# An antibody interface with the putative damage-inducible protein DinB

The starting design is an antibody Fv that sits across a helical face and neighbouring loops of the putative damage-inducible protein DinB from Cyclobacteriaceae. All structures and binding effects described here are computed rather than measured.

Target: MKTLIELWKEGRTRLTNQLASIKTEDLTKKLGESPNSAGFLIRHIAEVELLFAKNVFGNMGAKVDAQTLKAGKDTGEWTDLESLKSIIEEAGIQLEKAIESQEDWDAVIETKEFGKKTKAESLGRITTHTAYHAGQLAIVLKYGV

Starting design: VH: EVKLEESGGGLVQPGGSMKLSCAASGFNFGKSFMDWVRQSPEKGLEWVAEISLFKYSKAIHYAESVKGRFTVSRDDSKSSVYLQMNSLRAEDTGIYYCSGYSYSYWGQGTLVTVSA VL: QVVLTQSPGIMSASPGEKVTITCSASSSISFMYWFQQKPGTSPKLWIYSTSTLESGVPARFRGSGSGTSYSLTISRMEAEDAATYYCQQSYKYPYTFGGGTKLEIK

A model of the two together, with the target as the first chain:
Amino acid sequence: MKTLIELWKEGRTRLTNQLASIKTEDLTKKLGESPNSAGFLIRHIAEVELLFAKNVFGNMGAKVDAQTLKAGKDTGEWTDLESLKSIIEEAGIQLEKAIESQEDWDAVIETKEFGKKTKAESLGRITTHTAYHAGQLAIVLKYGV
Amino acid sequence: EVKLEESGGGLVQPGGSMKLSCAASGFNFGKSFMDWVRQSPEKGLEWVAEISLFKYSKAIHYAESVKGRFTVSRDDSKSSVYLQMNSLRAEDTGIYYCSGYSYSYWGQGTLVTVSA
Amino acid sequence: QVVLTQSPGIMSASPGEKVTITCSASSSISFMYWFQQKPGTSPKLWIYSTSTLESGVPARFRGSGSGTSYSLTISRMEAEDAATYYCQQSYKYPYTFGGGTKLEIK
Repeated sequence: MKTLIELWKEGRTRLTNQLASIKTEDLTKKLGESPNSAGFLIRHIAEVELLFAKNVFGNMGAKVDAQTLKAGKDTGEWTDLESLKSIIEEAGIQLEKAIESQEDWDAVIETKEFGKKTKAESLGRITTHTAYHAGQLAIVLKYGV
Repeated sequence: EVKLEESGGGLVQPGGSMKLSCAASGFNFGKSFMDWVRQSPEKGLEWVAEISLFKYSKAIHYAESVKGRFTVSRDDSKSSVYLQMNSLRAEDTGIYYCSGYSYSYWGQGTLVTVSA
Repeated sequence: QVVLTQSPGIMSASPGEKVTITCSASSSISFMYWFQQKPGTSPKLWIYSTSTLESGVPARFRGSGSGTSYSLTISRMEAEDAATYYCQQSYKYPYTFGGGTKLEIK
């Protein structure tokens, strides 16, 4: 358990190391013809982390309105830096609380989104999902317009 | 309908003990962190304790003012959370609320009066 | 622990008036919660994650802020908005509340 939460925390640094330098004008940046702005990517990461905290790890207090998932696309509305930083930081806290509450990491969880996985496999999924989109965010911030 | 109902409050002398109960219904209690929050005219709202989804001891947190004197516990089979209060002091006087789902749900509160 | 200082402690506003309540944190935090409480009732979650309105909260309410400075704003005061408002941080243990702002209707 201690080792698994440390691995998740390390993986999340791919995201958190970028947050301090993000400015409001960065949030509308996109790379090429990609529809996903920097603001969208931040919101999407937060929504999925909160959904994992809630639906996978059973912290029903992890409140989420999954707007980017429901829309399936960037609607252009993710431009409030204070709001985005607030939700992404709370997502990290709520997911951490849910992870720290787990006892049986070999237990199987079934969700509509990805079927049957152990808790350990689910932790791997959310860790890589955050890092994957954090990589996209880094490229958008550096090279996007 | 979501309901949280605190009970067990009353008058107690300094140094005494009291156990509060909070019975929950209408939501998934086993998947809710539960918090105790108290309120007095002098200090307003004051967070007291939080218990996570399991009874695991390192998933329980206390305000410094109550650490070592208060113990929070839960019984998921009864959808209930408890607060055992020992070595009570006058400054522990207040209305004690239980709250769940990251403060979306609150009970009505139970009054605890610590007075000689 | 993070000390939250609300300002003002008490205020009055006329119907239609813009209201701003502030909450200062003794150290930097990443989000704020706000609660509304009317006499004789339990606190109600009003705003979470700094700026997200709890279900059923009127759109005239807005939360904002970052770091050590947060605020709750009512764009146009209504009679039913008269209440005591509390800020609360659940970013670091121990969680802490502000001292409250009593908002009265003129």

Numbering is sequential along each chain. Binder residues are marked VH or VL, and unmarked residues belong to the target. VL lies along the helix bearing Glu82, Ser86 and Glu90, while VH covers the loop from Gly58 to Lys63 and reaches Ser101 and Glu103. The chains meet at Lys97. Each round modifies the working design, the best obtained up to that point.

## Lys97 and the end of the helix

Round 1 introduces VH F54Y/Y56K in CDR-H2, where the phenylalanine rests against Ser101 and Glu103 and the tyrosine only grazes Glu103. The variant is predicted to bind better and becomes the working design. VH Tyr54 keeps both contacts, and VH Lys56 settles against Glu103. A positive side chain plausibly suits this acidic neighbour, although neither substitution is tested alone.

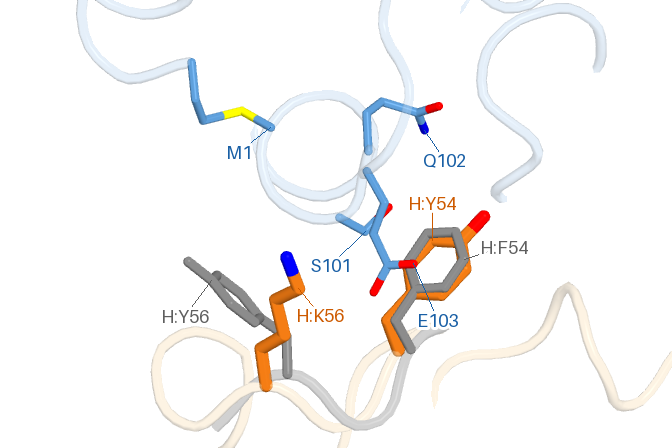
VH F54Y/Y56K near Ser101, Gln102 and Glu103, with old side chains in gray, new ones in orange and target residues in blue. Throughout, dashed lines are the polar contacts of just the one model drawn; the discussion ignores those that don't recur across predictions.

Round 2 combines VH F33L, at a ring lying against Asn59 and Lys97, with VL Y95R, at a tyrosine hydrogen-bonded to Lys97. Predicted binding is greatly reduced, and the pair is dropped. No reliable bound arrangement emerges. The leucine may supply too little surface, or the arginine may repel Lys97.

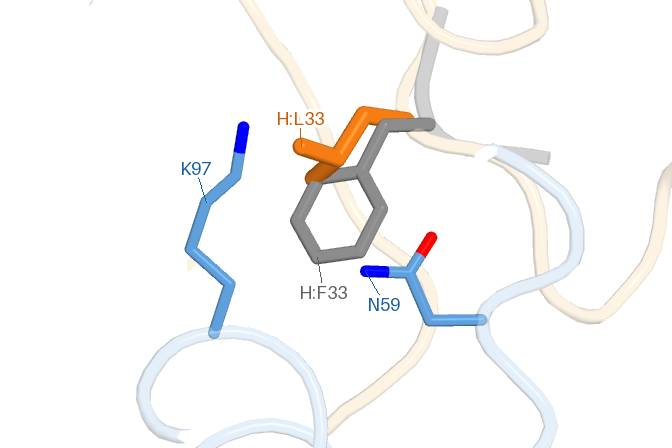
VH F33L beside Asn59 and Lys97, superimposed on the earlier design's pose.

In round 3, VH E50Y/Y101D replaces a glutamate that forms a salt bridge with Lys97 and a tyrosine that touches Met60 and bonds through its backbone to Lys63. This design is predicted to bind far worse and is discarded. It cannot be placed with confidence, perhaps because it both removes a charge pair and offers a carboxylate to a nonpolar methionine.

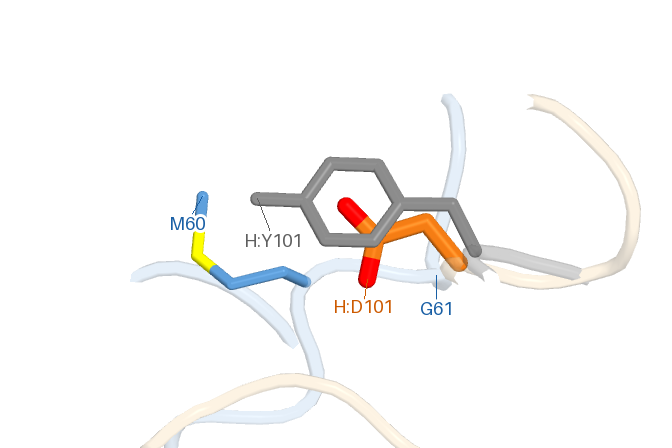
VH Y101D with Met60 and Gly61.

## The helical face at Glu90

Round 4 tests VL F31Y/Y95D. The phenylalanine spans Ser86, Glu89, Glu90 and Ile93, and the tyrosine bonds to Lys97. By the model, the variant is less likely to bind, so the working design stands. VL Tyr31 touches only Ser86 and Glu90, and VL Asp95 finds no stable partner, despite a charge complementary to Lys97. Contacts around Lys63 also rearrange. Losing the bond to Lys97 may contribute, but that effect is not isolated.

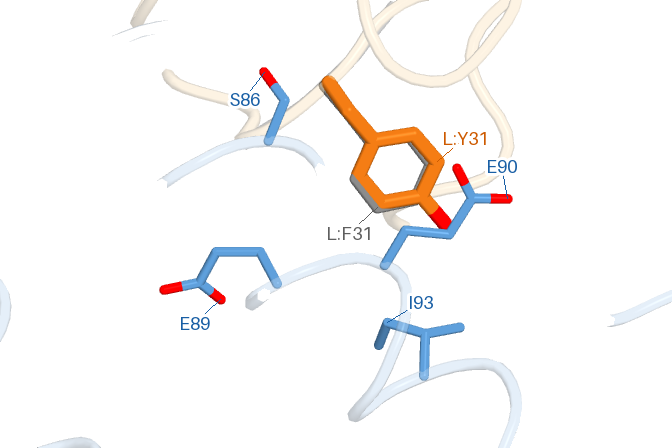
VL F31Y with Ser86, Glu89, Glu90 and Ile93.

The single substitution of round 5, VL Y33R, replaces a tyrosine that both leans on Glu90 and hydrogen-bonds to it. Predicted binding is reduced, and the tyrosine stays. The arginine does form a salt bridge with Glu90, while Lys63 gains one with VL Glu54 and loses its bonds to the CDR-H3 backbone. Charge pairing through a flexible side chain apparently cannot replace the fit of the ring.

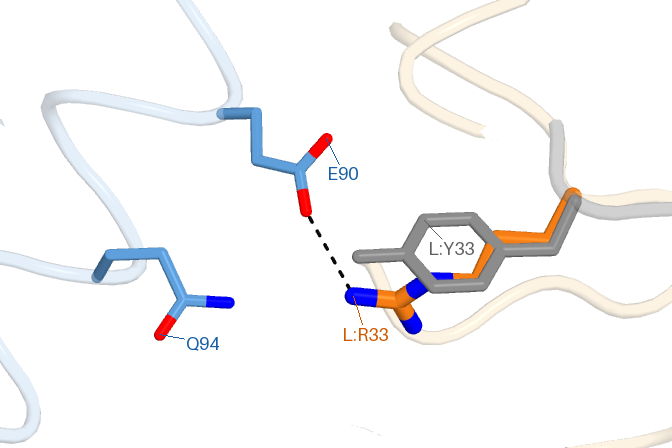
VL Y33R near Glu90 and Gln94.

## Between the Met60 loop and the helix

Round 6 makes VH K31L/S102N. The lysine lies against Gly58 and Met60, sharing a backbone hydrogen bond with the latter, while the serine bonds to Gly61 and Lys63. Predicted binding is improved, and both substitutions are carried forward. VH Leu31 preserves the lysine's contacts, and VH Asn102 stays against Gly61 but exchanges the serine's bonds for one to Glu90. VH Lys56 also reaches Glu100 and Ser101. Either a nonpolar neighbour for Met60 or an amide donor for Glu90 could explain the gain.

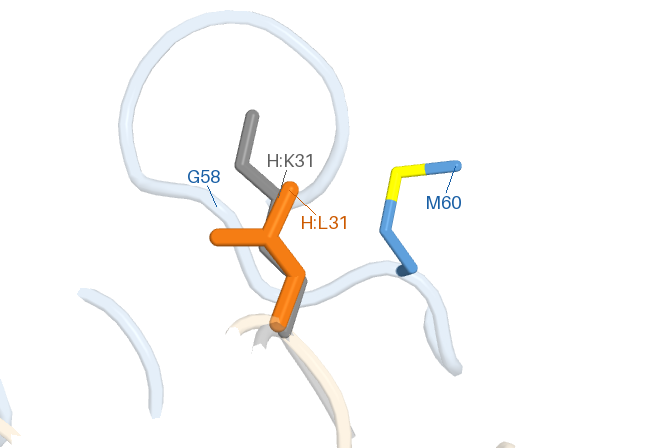
VH K31L beside Gly58 and Met60.

Round 7 pairs VH L31I, at the leucine touching Gly58 and Met60, with VL Y93R, at a tyrosine that just brushes Lys97. The result is predicted to bind worse and is set aside. The isoleucine keeps the packing without the backbone bond, CDR-H2 contacts shift, and the arginine comes close to Lys97. Repulsion between these positive charges is a plausible cause, though the isoleucine may share responsibility.

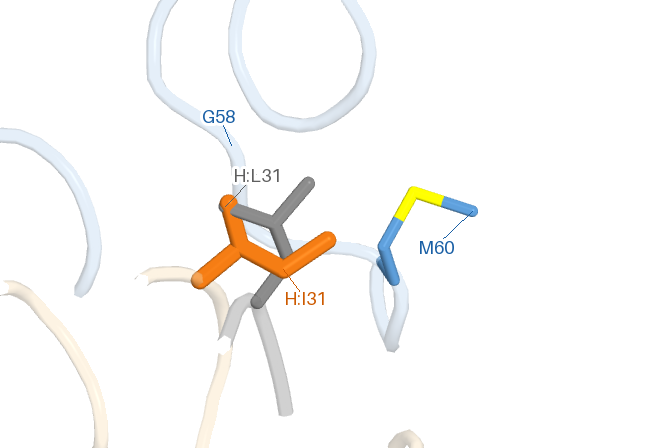
VH L31I beside Gly58 and Met60.

In round 8, VL Y48T/S49D alters a framework tyrosine lying against Lys63 and a serine hydrogen-bonded to Glu90. The model finds this variant much less likely to bind, and it is not kept. Its position on the target is uncertain. Threonine probably covers less of the lysine, and aspartate would confront Glu90 with another negative charge.

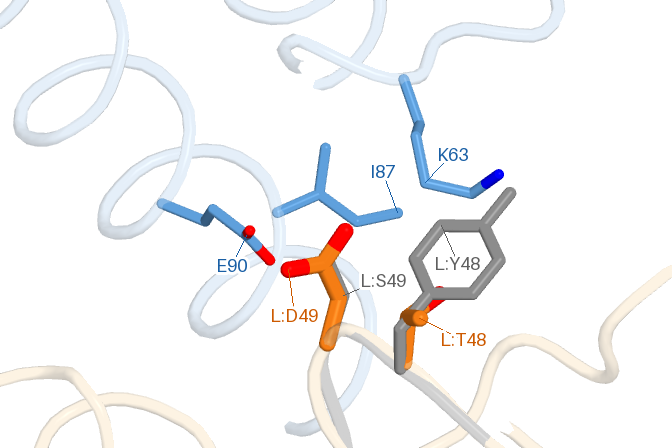
VL Y48T/S49D with Lys63, Ile87 and Glu90, superimposed on the earlier design's pose.

Round 9 joins VH L53D, at a leucine touching Ser101, to VL F31L, at the ring lying along the helix by Ser86 and Glu90. Predicted binding is sharply reduced, leaving the working design as it is. There is no dependable complex to inspect, but the cost may lie in partly burying a charge or in losing a broad aromatic surface.

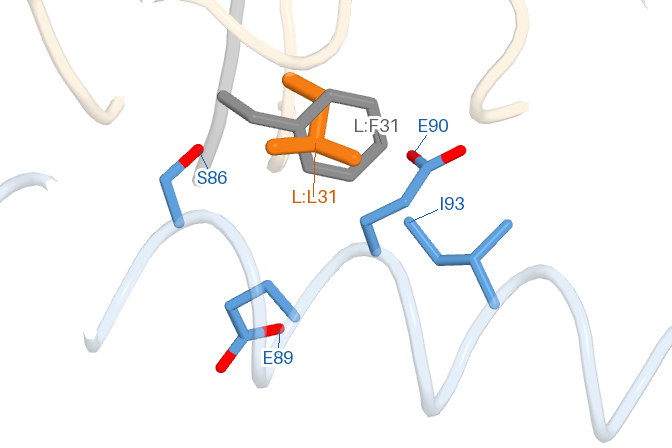
VL F31L with Ser86, Glu89, Glu90 and Ile93.

Round 10 applies VH Y101D and VL Y95S to the tyrosines contacting Met60 and Lys97, respectively. The combination is predicted to bind much worse and is rejected. The model settles on no clear binding mode. Both short replacements may fail to reach the tyrosines' partners, although their separate effects remain unknown.

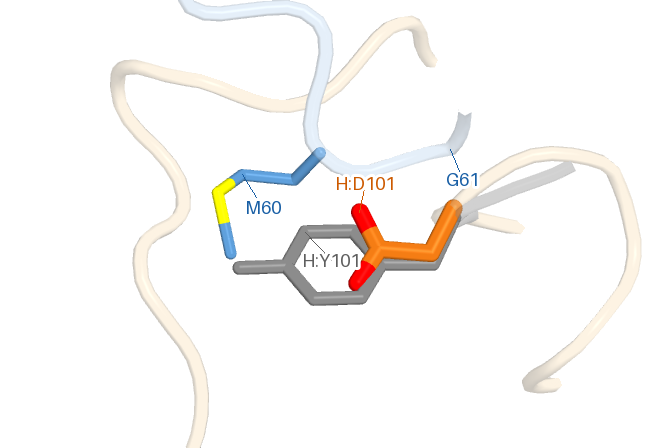
VH Y101D near Met60 and Gly61.

Round 11 examines VH N102D alone, at the asparagine that touches Gly61 and bonds to Glu90. Predicted binding is greatly reduced, so the asparagine remains. The aspartate gains a salt bridge with Lys63 and a hydrogen bond to Gln94, but sits close to Glu90, and VH Lys56 leaves Glu100 and Ser101. Since neutral serine and asparagine are both accommodated here, repulsion from Glu90 probably outweighs the added contacts.

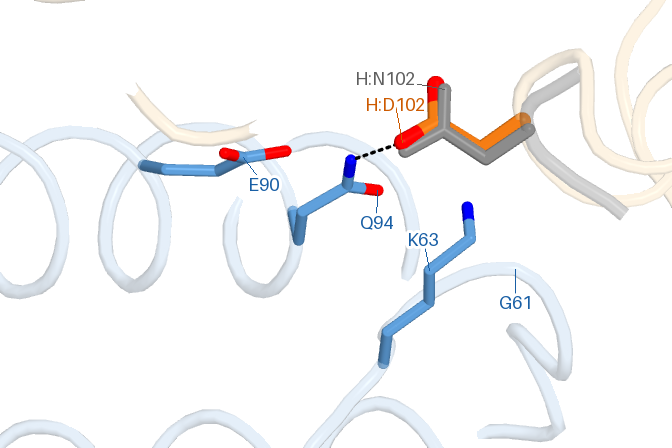
VH N102D among Gly61, Lys63, Glu90 and Gln94.

## Around Gly58 and Ile93

Round 12 introduces VH S32G at a CDR-H1 serine with no persistent target contact. The variant is more likely to bind, by the model, and becomes the working design. VH Gly32 forms a backbone-to-backbone hydrogen bond with Gly58, and VH Tyr54 now bonds to the backbone of Phe57 and Gly58. In exchange, VH Leu31 loses its bond to Met60, VH Phe33 leaves Asn59, and VH Leu53 leaves Ser101. Glycine's small size and conformational freedom may let the loops fit together more closely.

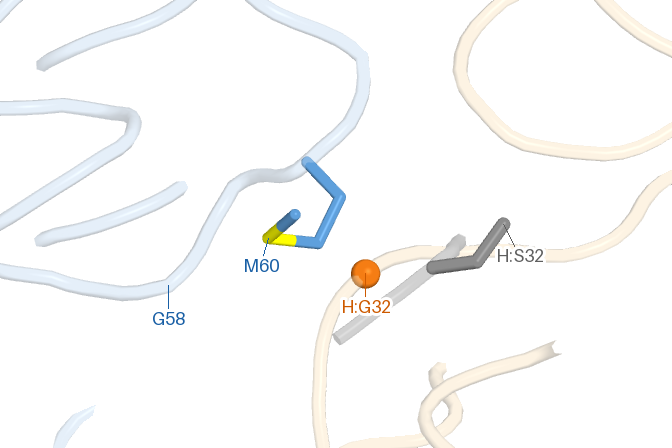
VH S32G with Gly58 and Met60.

In round 13, VH L31N/K56N replaces the leucine against Gly58 and Met60 and the lysine against Glu103. Predicted binding is essentially unchanged, and the pair is not adopted. VH Asn31 retains only Gly58, while VH Asn56 touches Glu103 and hydrogen-bonds to it. These positions may be tolerant, or a loss at one may offset a gain at the other.

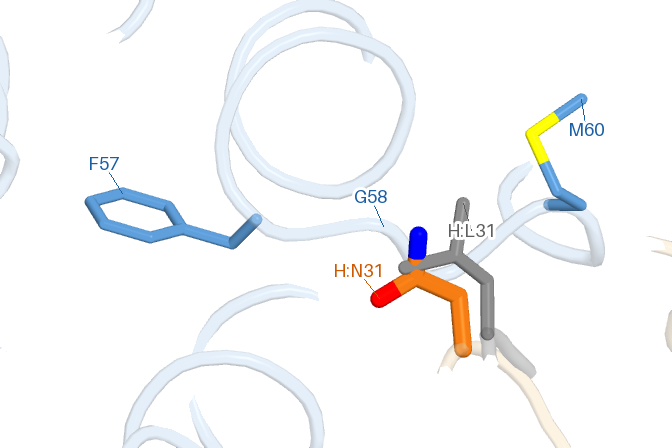
VH L31N near Phe57, Gly58 and Met60.

Round 14 tests VL Y91L, at a tyrosine in marginal contact with Ile93. The variant is predicted to bind about as well, and the tyrosine is retained. Leucine does rest against Ile93, but this added nonpolar contact seems to bring little net benefit.

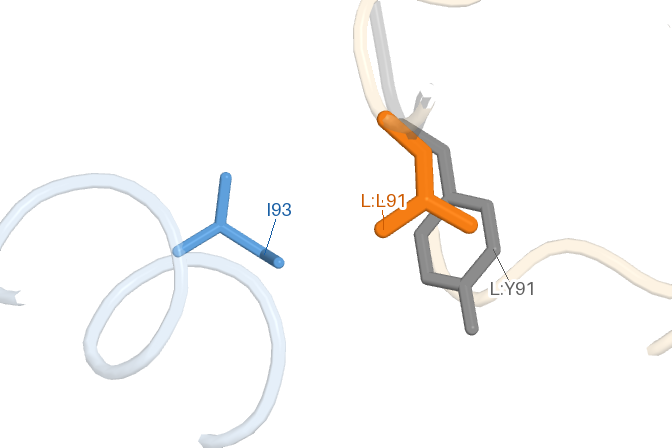
VL Y91L beside Ile93.

Round 15 makes VH F33L/Y101F, at the rings lying against Lys97 and Met60, respectively. The design is predicted to bind far worse and is abandoned. Both new side chains keep those partners, while VH Tyr54 shifts from Phe57 toward Asn59. The contacts do not explain so large an effect. VH F33L also features in round 2, which casts suspicion on it without clearing VH Y101F.

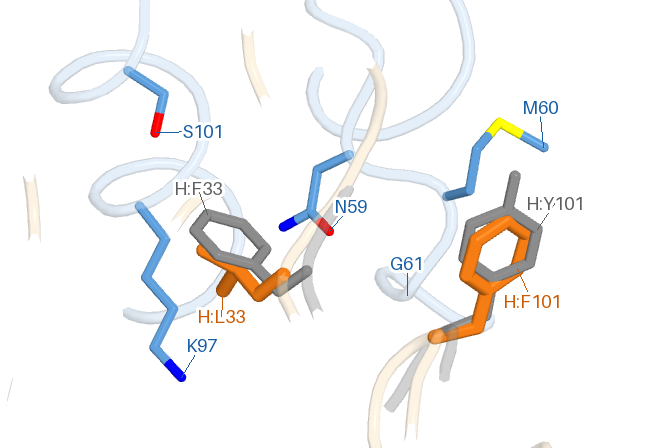
VH F33L/Y101F with Asn59, Met60, Gly61, Lys97 and Ser101.

Round 16 applies VH Y54F to a tyrosine that bonds to the backbone of Phe57, Gly58 and Asn59 and lies against Phe57, Gly58 and Ser101. Predicted binding is about the same, and the working design keeps its tyrosine. Phenylalanine preserves the packing without the hydrogen bonds, which suggests that those bonds do little more than repay the cost of taking the hydroxyl out of water.

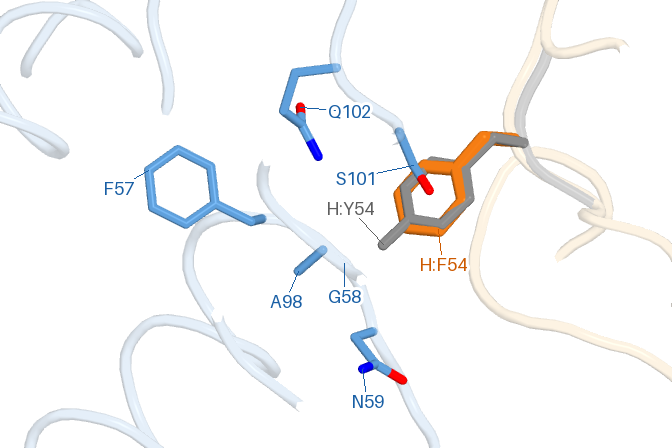
VH Y54F with Phe57, Gly58, Asn59 and Ser101.

## What the target asks of a binder

The best design is that of round 12, which carries VH K31L/S32G/F54Y/Y56K/S102N with VL unchanged. It is predicted to bind far better than the starting design, and its interface is modelled with confidence.

Final design: VH: EVKLEESGGGLVQPGGSMKLSCAASGFNFGLGFMDWVRQSPEKGLEWVAEISLYKKSKAIHYAESVKGRFTVSRDDSKSSVYLQMNSLRAEDTGIYYCSGYNYSYWGQGTLVTVSA VL: QVVLTQSPGIMSASPGEKVTITCSASSSISFMYWFQQKPGTSPKLWIYSTSTLESGVPARFRGSGSGTSYSLTISRMEAEDAATYYCQQSYKYPYTFGGGTKLEIK

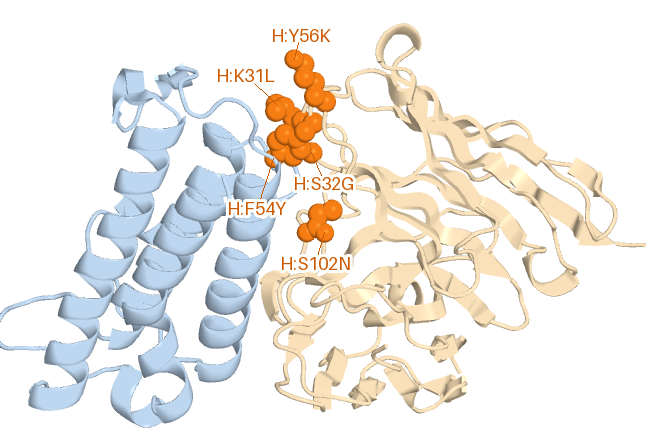
The final complex, with the target in pale blue, the binder in pale orange and side chains that differ from the start as orange spheres.

The predictions favor a binder that surrounds the target's charged side chains with aromatic rings and well-placed polar groups. Lys97 is held by the carboxylate of VH Glu50, the ring of VH Phe33 and a hydrogen bond from VL Tyr95. Glu90 is best served by neutral partners: the donors VL Tyr33 and VL Ser49 and the ring of VL Phe31. On the loop, VH Tyr101 covers Met60 and VL Tyr48 flanks Lys63. Except for VL Tyr33, the evidence for these positions comes from paired substitutions.

The predictions also favor glycine at VH 32, next to the Gly58 backbone, and a neutral polar residue at VH 102. There is more latitude at VH 54, which accepts tyrosine or phenylalanine, at VL 91, and possibly at VH 31 and VH 56. They disfavor acidic groups near Glu90, arginine near Lys97, and trading the central aromatic rings for smaller or charged side chains, even where the trade creates a salt bridge.